Antibody variants against a DUF4440 domain-containing protein

A lone arginine stands out among the glutamates and hydrophobic side chains of this binding site. It belongs to the target, a DUF4440 domain-containing protein from Bacilli, and the binder is an antibody Fv. All structures and binding effects described here come from computation, and none has been measured.

Target sequence: MKPENRESGQFIEVLHPDFKEFGMSGKVYDRSDFECIELHVAEYEISDFQVEHLAEDCRLCTYTLIDHTRHIKTNRTSIWKMHEGDWKLLFHQGTVKQDPY

Starting design: VH: QVQLVESGGGVVRPGRSLRLSCAASGFTLRYHEMNWVRQAPGKGLEWVAYINNGGSNKYYRDSVKGRFTISRDDSKNTLYLQMNSLRTEDTAVYYCARIAFVELLPGLFYGVMDVWGLGTTVTVSS VL: DIVMTQSPLSLSVTPGEPASISCRSSQSLKDEFGFGLLDWYLQKPGHSPQLLIYLISNRYSGVPDRFSGSGSGTEYTLKISRVEAEDVGVYYCMQGAQLPPTFGQGTKLEIK

The prefixes H: and L: mark the antibody's heavy and light chains, and target residues have no prefix. Numbering runs sequentially along each chain and does not follow an antibody scheme. Each variant is made from the current lead and compared with it, beginning with the starting design.

Round 1. Problem: H:L104, in CDR-H3, rests against L39. What happens when H:L104D puts an acid there? Solution: Predicted binding is reduced, and leucine stays. The variant cannot be placed reliably on the target, so its contacts are unknown. A carboxylate probably loses favorable interactions with water beside L39 and gains little in return.

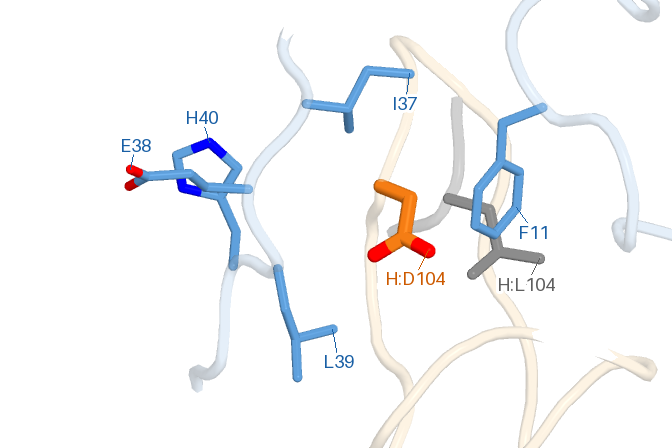
H:L104D is shown with the old side chain in gray, the new one in orange, and target residues F11, I37, E38, L39 and H40 in blue. The close-ups each come from a single predicted structure, whose polar contacts are dashed; the text follows the consensus of the predictions, so the two can differ.

Round 2. Problem: H:R30, in CDR-H1, forms a salt bridge with E45. H:F101, in CDR-H3, lies against Y44 and shares a backbone hydrogen bond with A42. How do H:R30H and H:F101T fare together? Solution: The pair is strongly disfavored by the calculation and is dropped. No dependable pose emerges. Histidine is mostly neutral, and the small, branched threonine may alter the loop's shape, but the two effects cannot be separated.

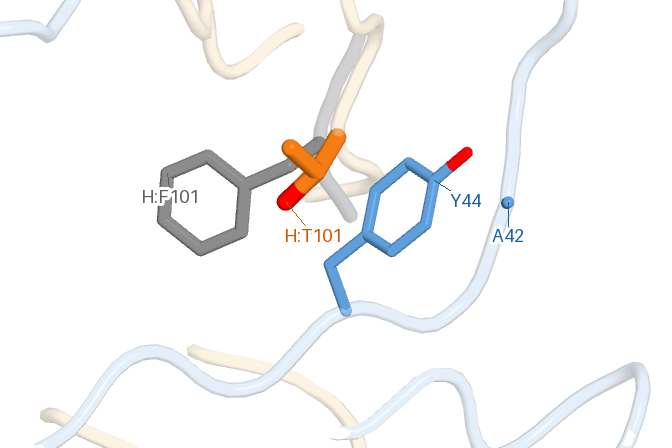
H:F101T is shown beside target residues A42 and Y44.

Round 3. Problem: H:H32, in CDR-H1, touches E43 and hydrogen-bonds to it, while H:E103, in CDR-H3, forms a salt bridge with the site's arginine, R76. What follows from H:H32R with H:E103I? Solution: Predicted binding is greatly reduced, so the current lead stands. The modelled complex is uncertain. Isoleucine cannot pair with R76, and arginine may be too long for the histidine's place despite the acid nearby. Either or both could be responsible.

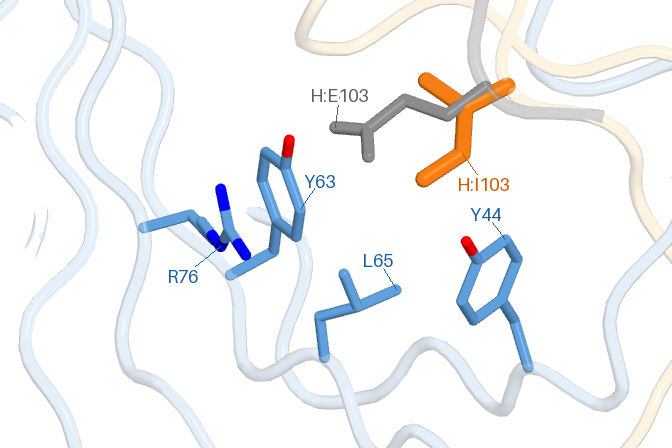
H:E103I is shown with target residues Y44, Y63, L65 and R76.

Round 4. Problem: What does H:R30V do on its own, replacing the arginine that pairs with E45? Solution: The calculation disfavors it, and it is not kept. Valine only grazes E45, and H:D114 in CDR-H3 loses its contact with V41. These losses may contribute, although the result does not distinguish a missing salt bridge from a poor fit of valine in this loop.

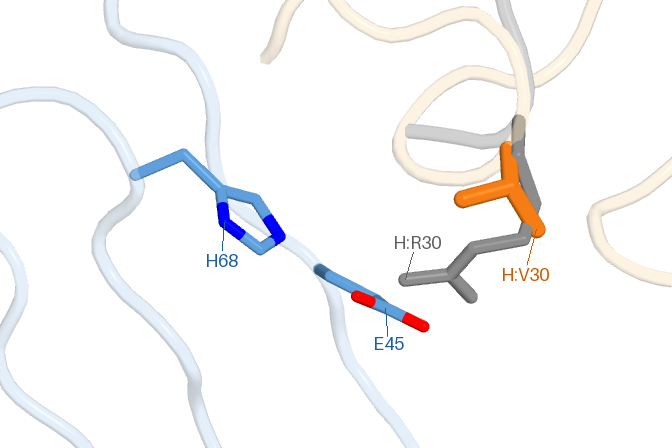
H:R30V is shown near target residues E45 and H68.

Round 5. Problem: H:F109, in CDR-H3, nestles among Y44, I46, Y63 and L65, and L:Y60, in CDR-L2, leans on V41. What is the effect of H:F109E with L:Y60N? Solution: Predicted binding falls sharply, and both aromatic residues stay. The variant has no trustworthy pose. A charge in a hydrophobic pocket is probably costly, and asparagine offers V41 less surface, but each mutation's share is unknown.

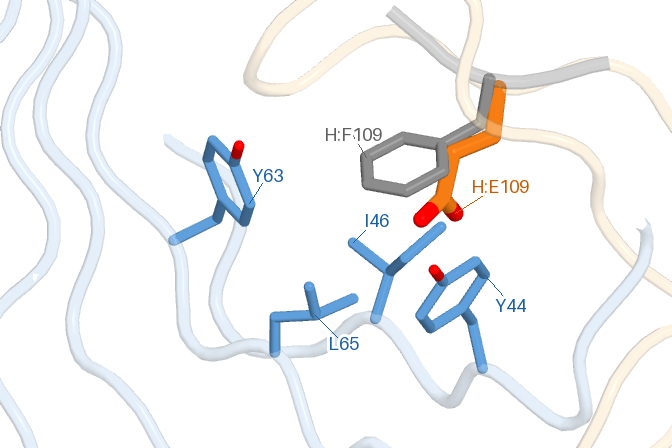
H:F109E, laid onto the earlier design's pose, is shown among target residues Y44, I46, Y63 and L65.

Round 6. Problem: The framework residue L:Y54 hydrogen-bonds to the backbone of L39 and sits against V41. How does L:Y54N compare? Solution: It is disfavored by the calculation and set aside. Its contacts cannot be assigned with confidence. Asparagine can form hydrogen bonds, but it is probably too short to reach the L39 backbone while also covering V41.

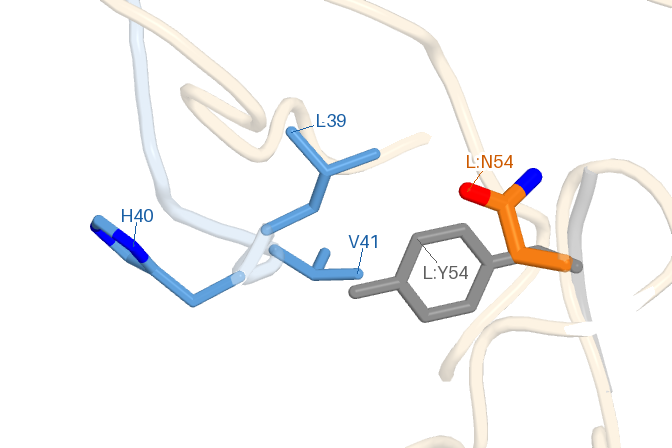
L:Y54N, laid onto the earlier design's pose, is shown with target residues L39, H40 and V41.

Round 7. Problem: H:R30 pairs with E45, while H:A100, in CDR-H3, just brushes V41 and A42. What comes of H:R30S with H:A100S? Solution: Predicted binding is improved, and both serines enter the current lead. H:S30 has only marginal contact with E45, as does H:S100 with V41 and A42. These contacts do not explain the gain, and neither mutation can take the credit alone. The E45 salt bridge is evidently dispensable in this combination.

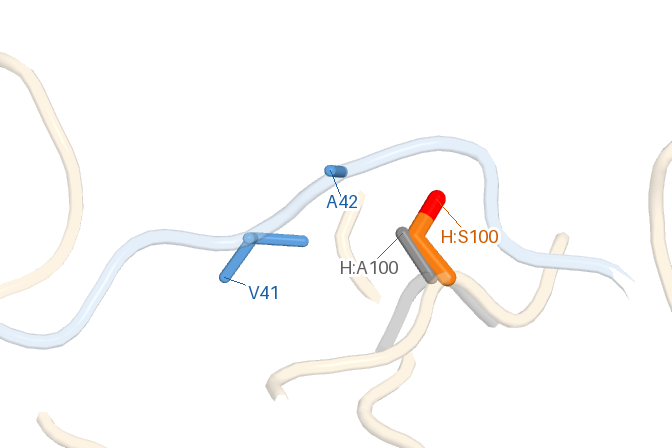
H:A100S is shown next to target residues V41 and A42.

Round 8. Problem: In the current lead, H:F101 meets Y44 and I46 and keeps its backbone hydrogen bond with A42. What does H:F101Q change? Solution: Predicted binding is essentially unchanged, and phenylalanine stays. The pose shifts, yet glutamine makes the same contacts. A backbone bond needs no particular side chain, and glutamine seems long enough to stand in for the ring.

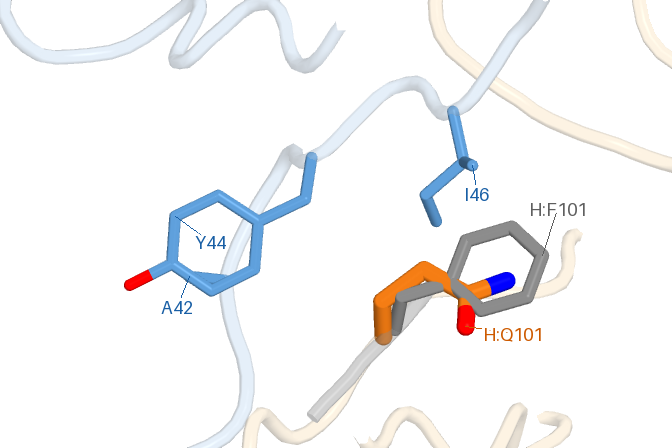
H:F101Q is shown with target residues A42, Y44 and I46.

Round 9. Problem: H:V112, in CDR-H3, touches V41. How does the longer side chain of H:V112M fare? Solution: The calculation has no clear preference, so valine remains. Methionine still meets V41 in a shifted pose. H:Y31 gains contact with E43, and H:L104 and L:L55 reach F11. Meanwhile, H:R98 loses its salt bridge with E43, H:F101 leaves I46, and the H:G107 backbone loses its hydrogen bond to Y63. The gains and losses plausibly cancel.

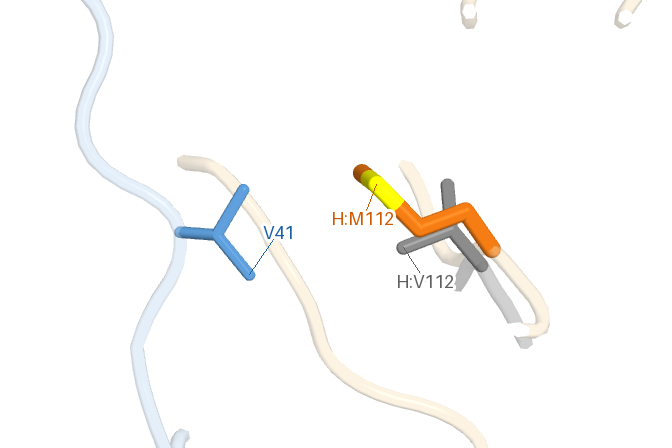
H:V112M is shown beside target residue V41.

Round 10. Problem: H:Y31, in CDR-H1, lies against H68. What results from H:Y31L? Solution: Predicted binding is reduced, and tyrosine is retained. Leucine contacts E45 and H68, and the pose moves. H:E103 gains contact with Y44, but H:N53 parts from E45, H:F101 from I46 and H:D114 from V41. A flat ring with a polar tip may suit this polar patch better than leucine does.

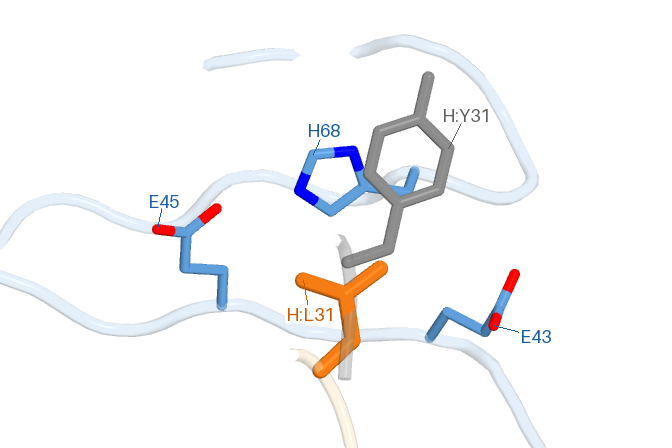
H:Y31L is shown with target residues E43, E45 and H68.

Round 11. Problem: H:F109 occupies the pocket formed by Y44, I46, Y63 and L65. What happens with H:F109N alone? Solution: It is strongly disfavored by the calculation and discarded. No reliable complex is modelled. A small polar amide probably cannot replace the ring among these aromatic and aliphatic side chains. Losing the same ring could account for much of the result in round 5.

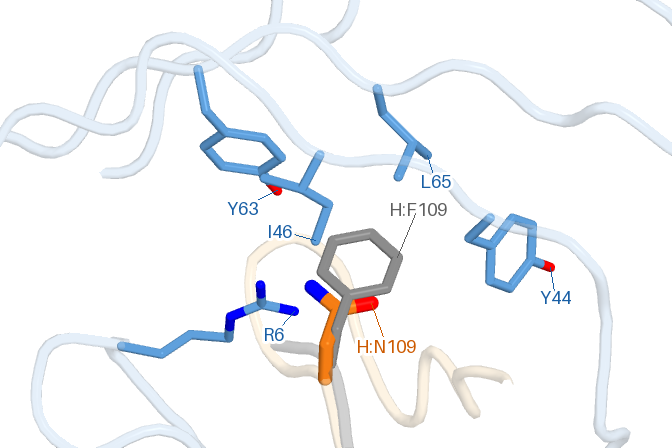
H:F109N is shown with target residues including Y44, I46, Y63 and L65.

Round 12. Problem: H:H32 hydrogen-bonds to E43, and H:E103 pairs with R76. How does the design respond to H:H32K with H:E103Y? Solution: There is a large drop in predicted binding, and neither mutation is kept. The pose is too uncertain to interpret. As in round 3, the histidine ring and the charge opposite R76 disappear together, which suggests that at least one of the original residues matters.

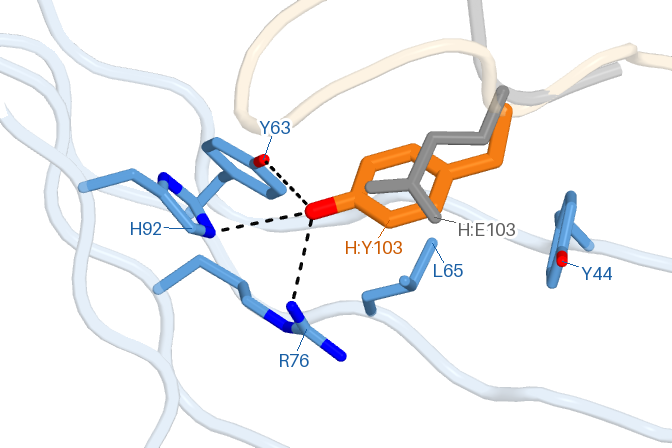
H:E103Y is shown among target residues Y44, Y63, L65, R76 and H92.

Round 13. Problem: In the current lead, H:L104 only skims I37 and L39. What is the effect of H:L104F? Solution: The mutation is favored by the calculation and joins the current lead. The new ring settles against F11. Elsewhere, H:P106 gains contact with F19, L:F33 with W87 and L:L55 with F11, while H:R98 loses its salt bridge with E43 and H:D114 leaves V41. A larger nonpolar side chain probably fills this hydrophobic patch better, a reading that also fits the result for aspartate in round 1.

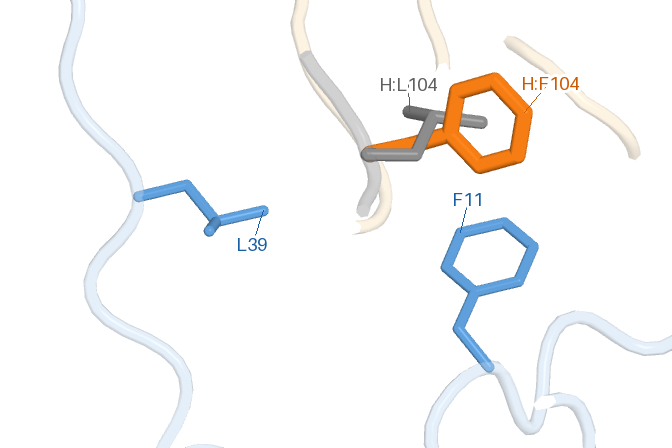
H:L104F is shown with target residues F11 and L39.

Round 14. Problem: L:F33, in CDR-L1, rests against W80 and W87. What does L:F33K do? Solution: Predicted binding is improved, and this variant becomes the current lead. The pose shifts, and lysine contacts W80 but not W87. Its methylene groups can lie along a tryptophan ring while its charged end stays in water or interacts with the ring face. That may help, though the contacts alone do not explain the gain.

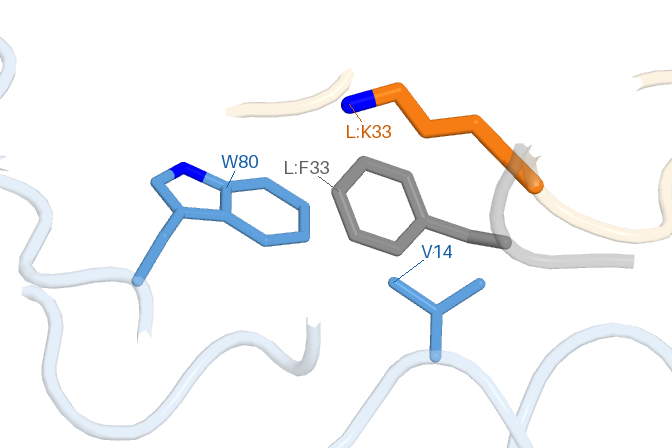
L:F33K is shown near target residues V14 and W80, with the old binder laid onto the new pose.

Round 15. Problem: L:F35, also in CDR-L1, covers F11 and V14. How does L:F35L compare? Solution: Predicted binding is about the same, and the current lead keeps phenylalanine. Leucine makes only glancing contact with F11 and no longer reaches V14. The ring's contacts appear to add little, perhaps because other antibody residues also cover F11.

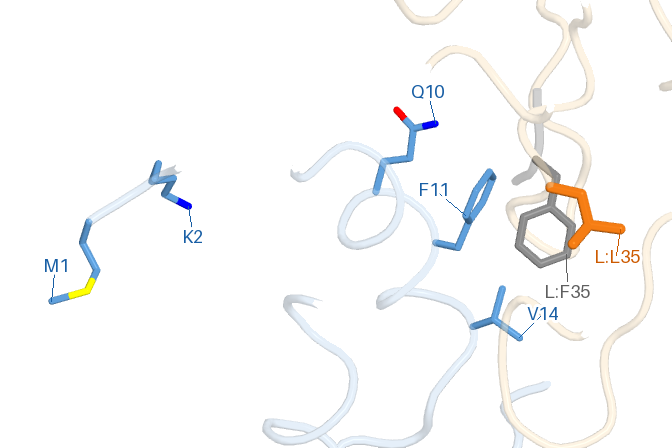
L:F35L is shown with target residues including Q10, F11 and V14.

The best design overall is the one from round 14. It carries H:R30S, H:A100S, H:L104F and L:F33K, its predicted binding is greatly improved over the start, and its interface is modelled with confidence.

Final design: VH: QVQLVESGGGVVRPGRSLRLSCAASGFTLSYHEMNWVRQAPGKGLEWVAYINNGGSNKYYRDSVKGRFTISRDDSKNTLYLQMNSLRTEDTAVYYCARISFVEFLPGLFYGVMDVWGLGTTVTVSS VL: DIVMTQSPLSLSVTPGEPASISCRSSQSLKDEKGFGLLDWYLQKPGHSPQLLIYLISNRYSGVPDRFSGSGSGTEYTLKISRVEAEDVGVYYCMQGAQLPPTFGQGTKLEIK

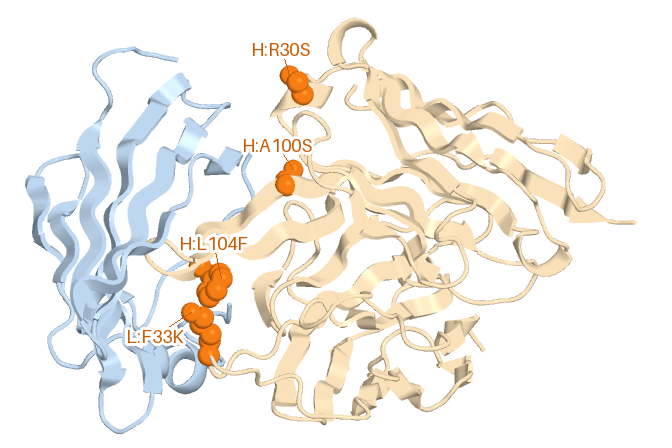
The whole final complex is shown with the target in pale blue, the binder in pale orange, and the side chains that differ from the start as orange spheres.

What does this target want from a binder? The predictions favor a largely hydrophobic CDR-H3, with phenylalanine at H:109 in the pocket of Y44, I46, Y63 and L65, and another at H:104 against F11 and L39. Nearby, H:V102, H:L105, H:P106 and H:L108 extend the modelled interface, although no round tests them. The predictions also favor tyrosine at L:54, by L39 and V41, and at H:31, by H68. Lysine is preferred to phenylalanine at L:33 beside W80, and serines at H:30 and H:100 are favored as a pair. H:H32 opposite E43 and H:E103 opposite R76 are likewise favored together, with their separate contributions unresolved.

The calculation tolerates glutamine at H:101, where the backbone bond to A42 survives, as well as methionine at H:112 and leucine at L:35. It argues against a small polar residue at H:109 or L:54, an acid at H:104, valine at H:30, leucine at H:31, and the joint replacement of H:H32 and H:E103.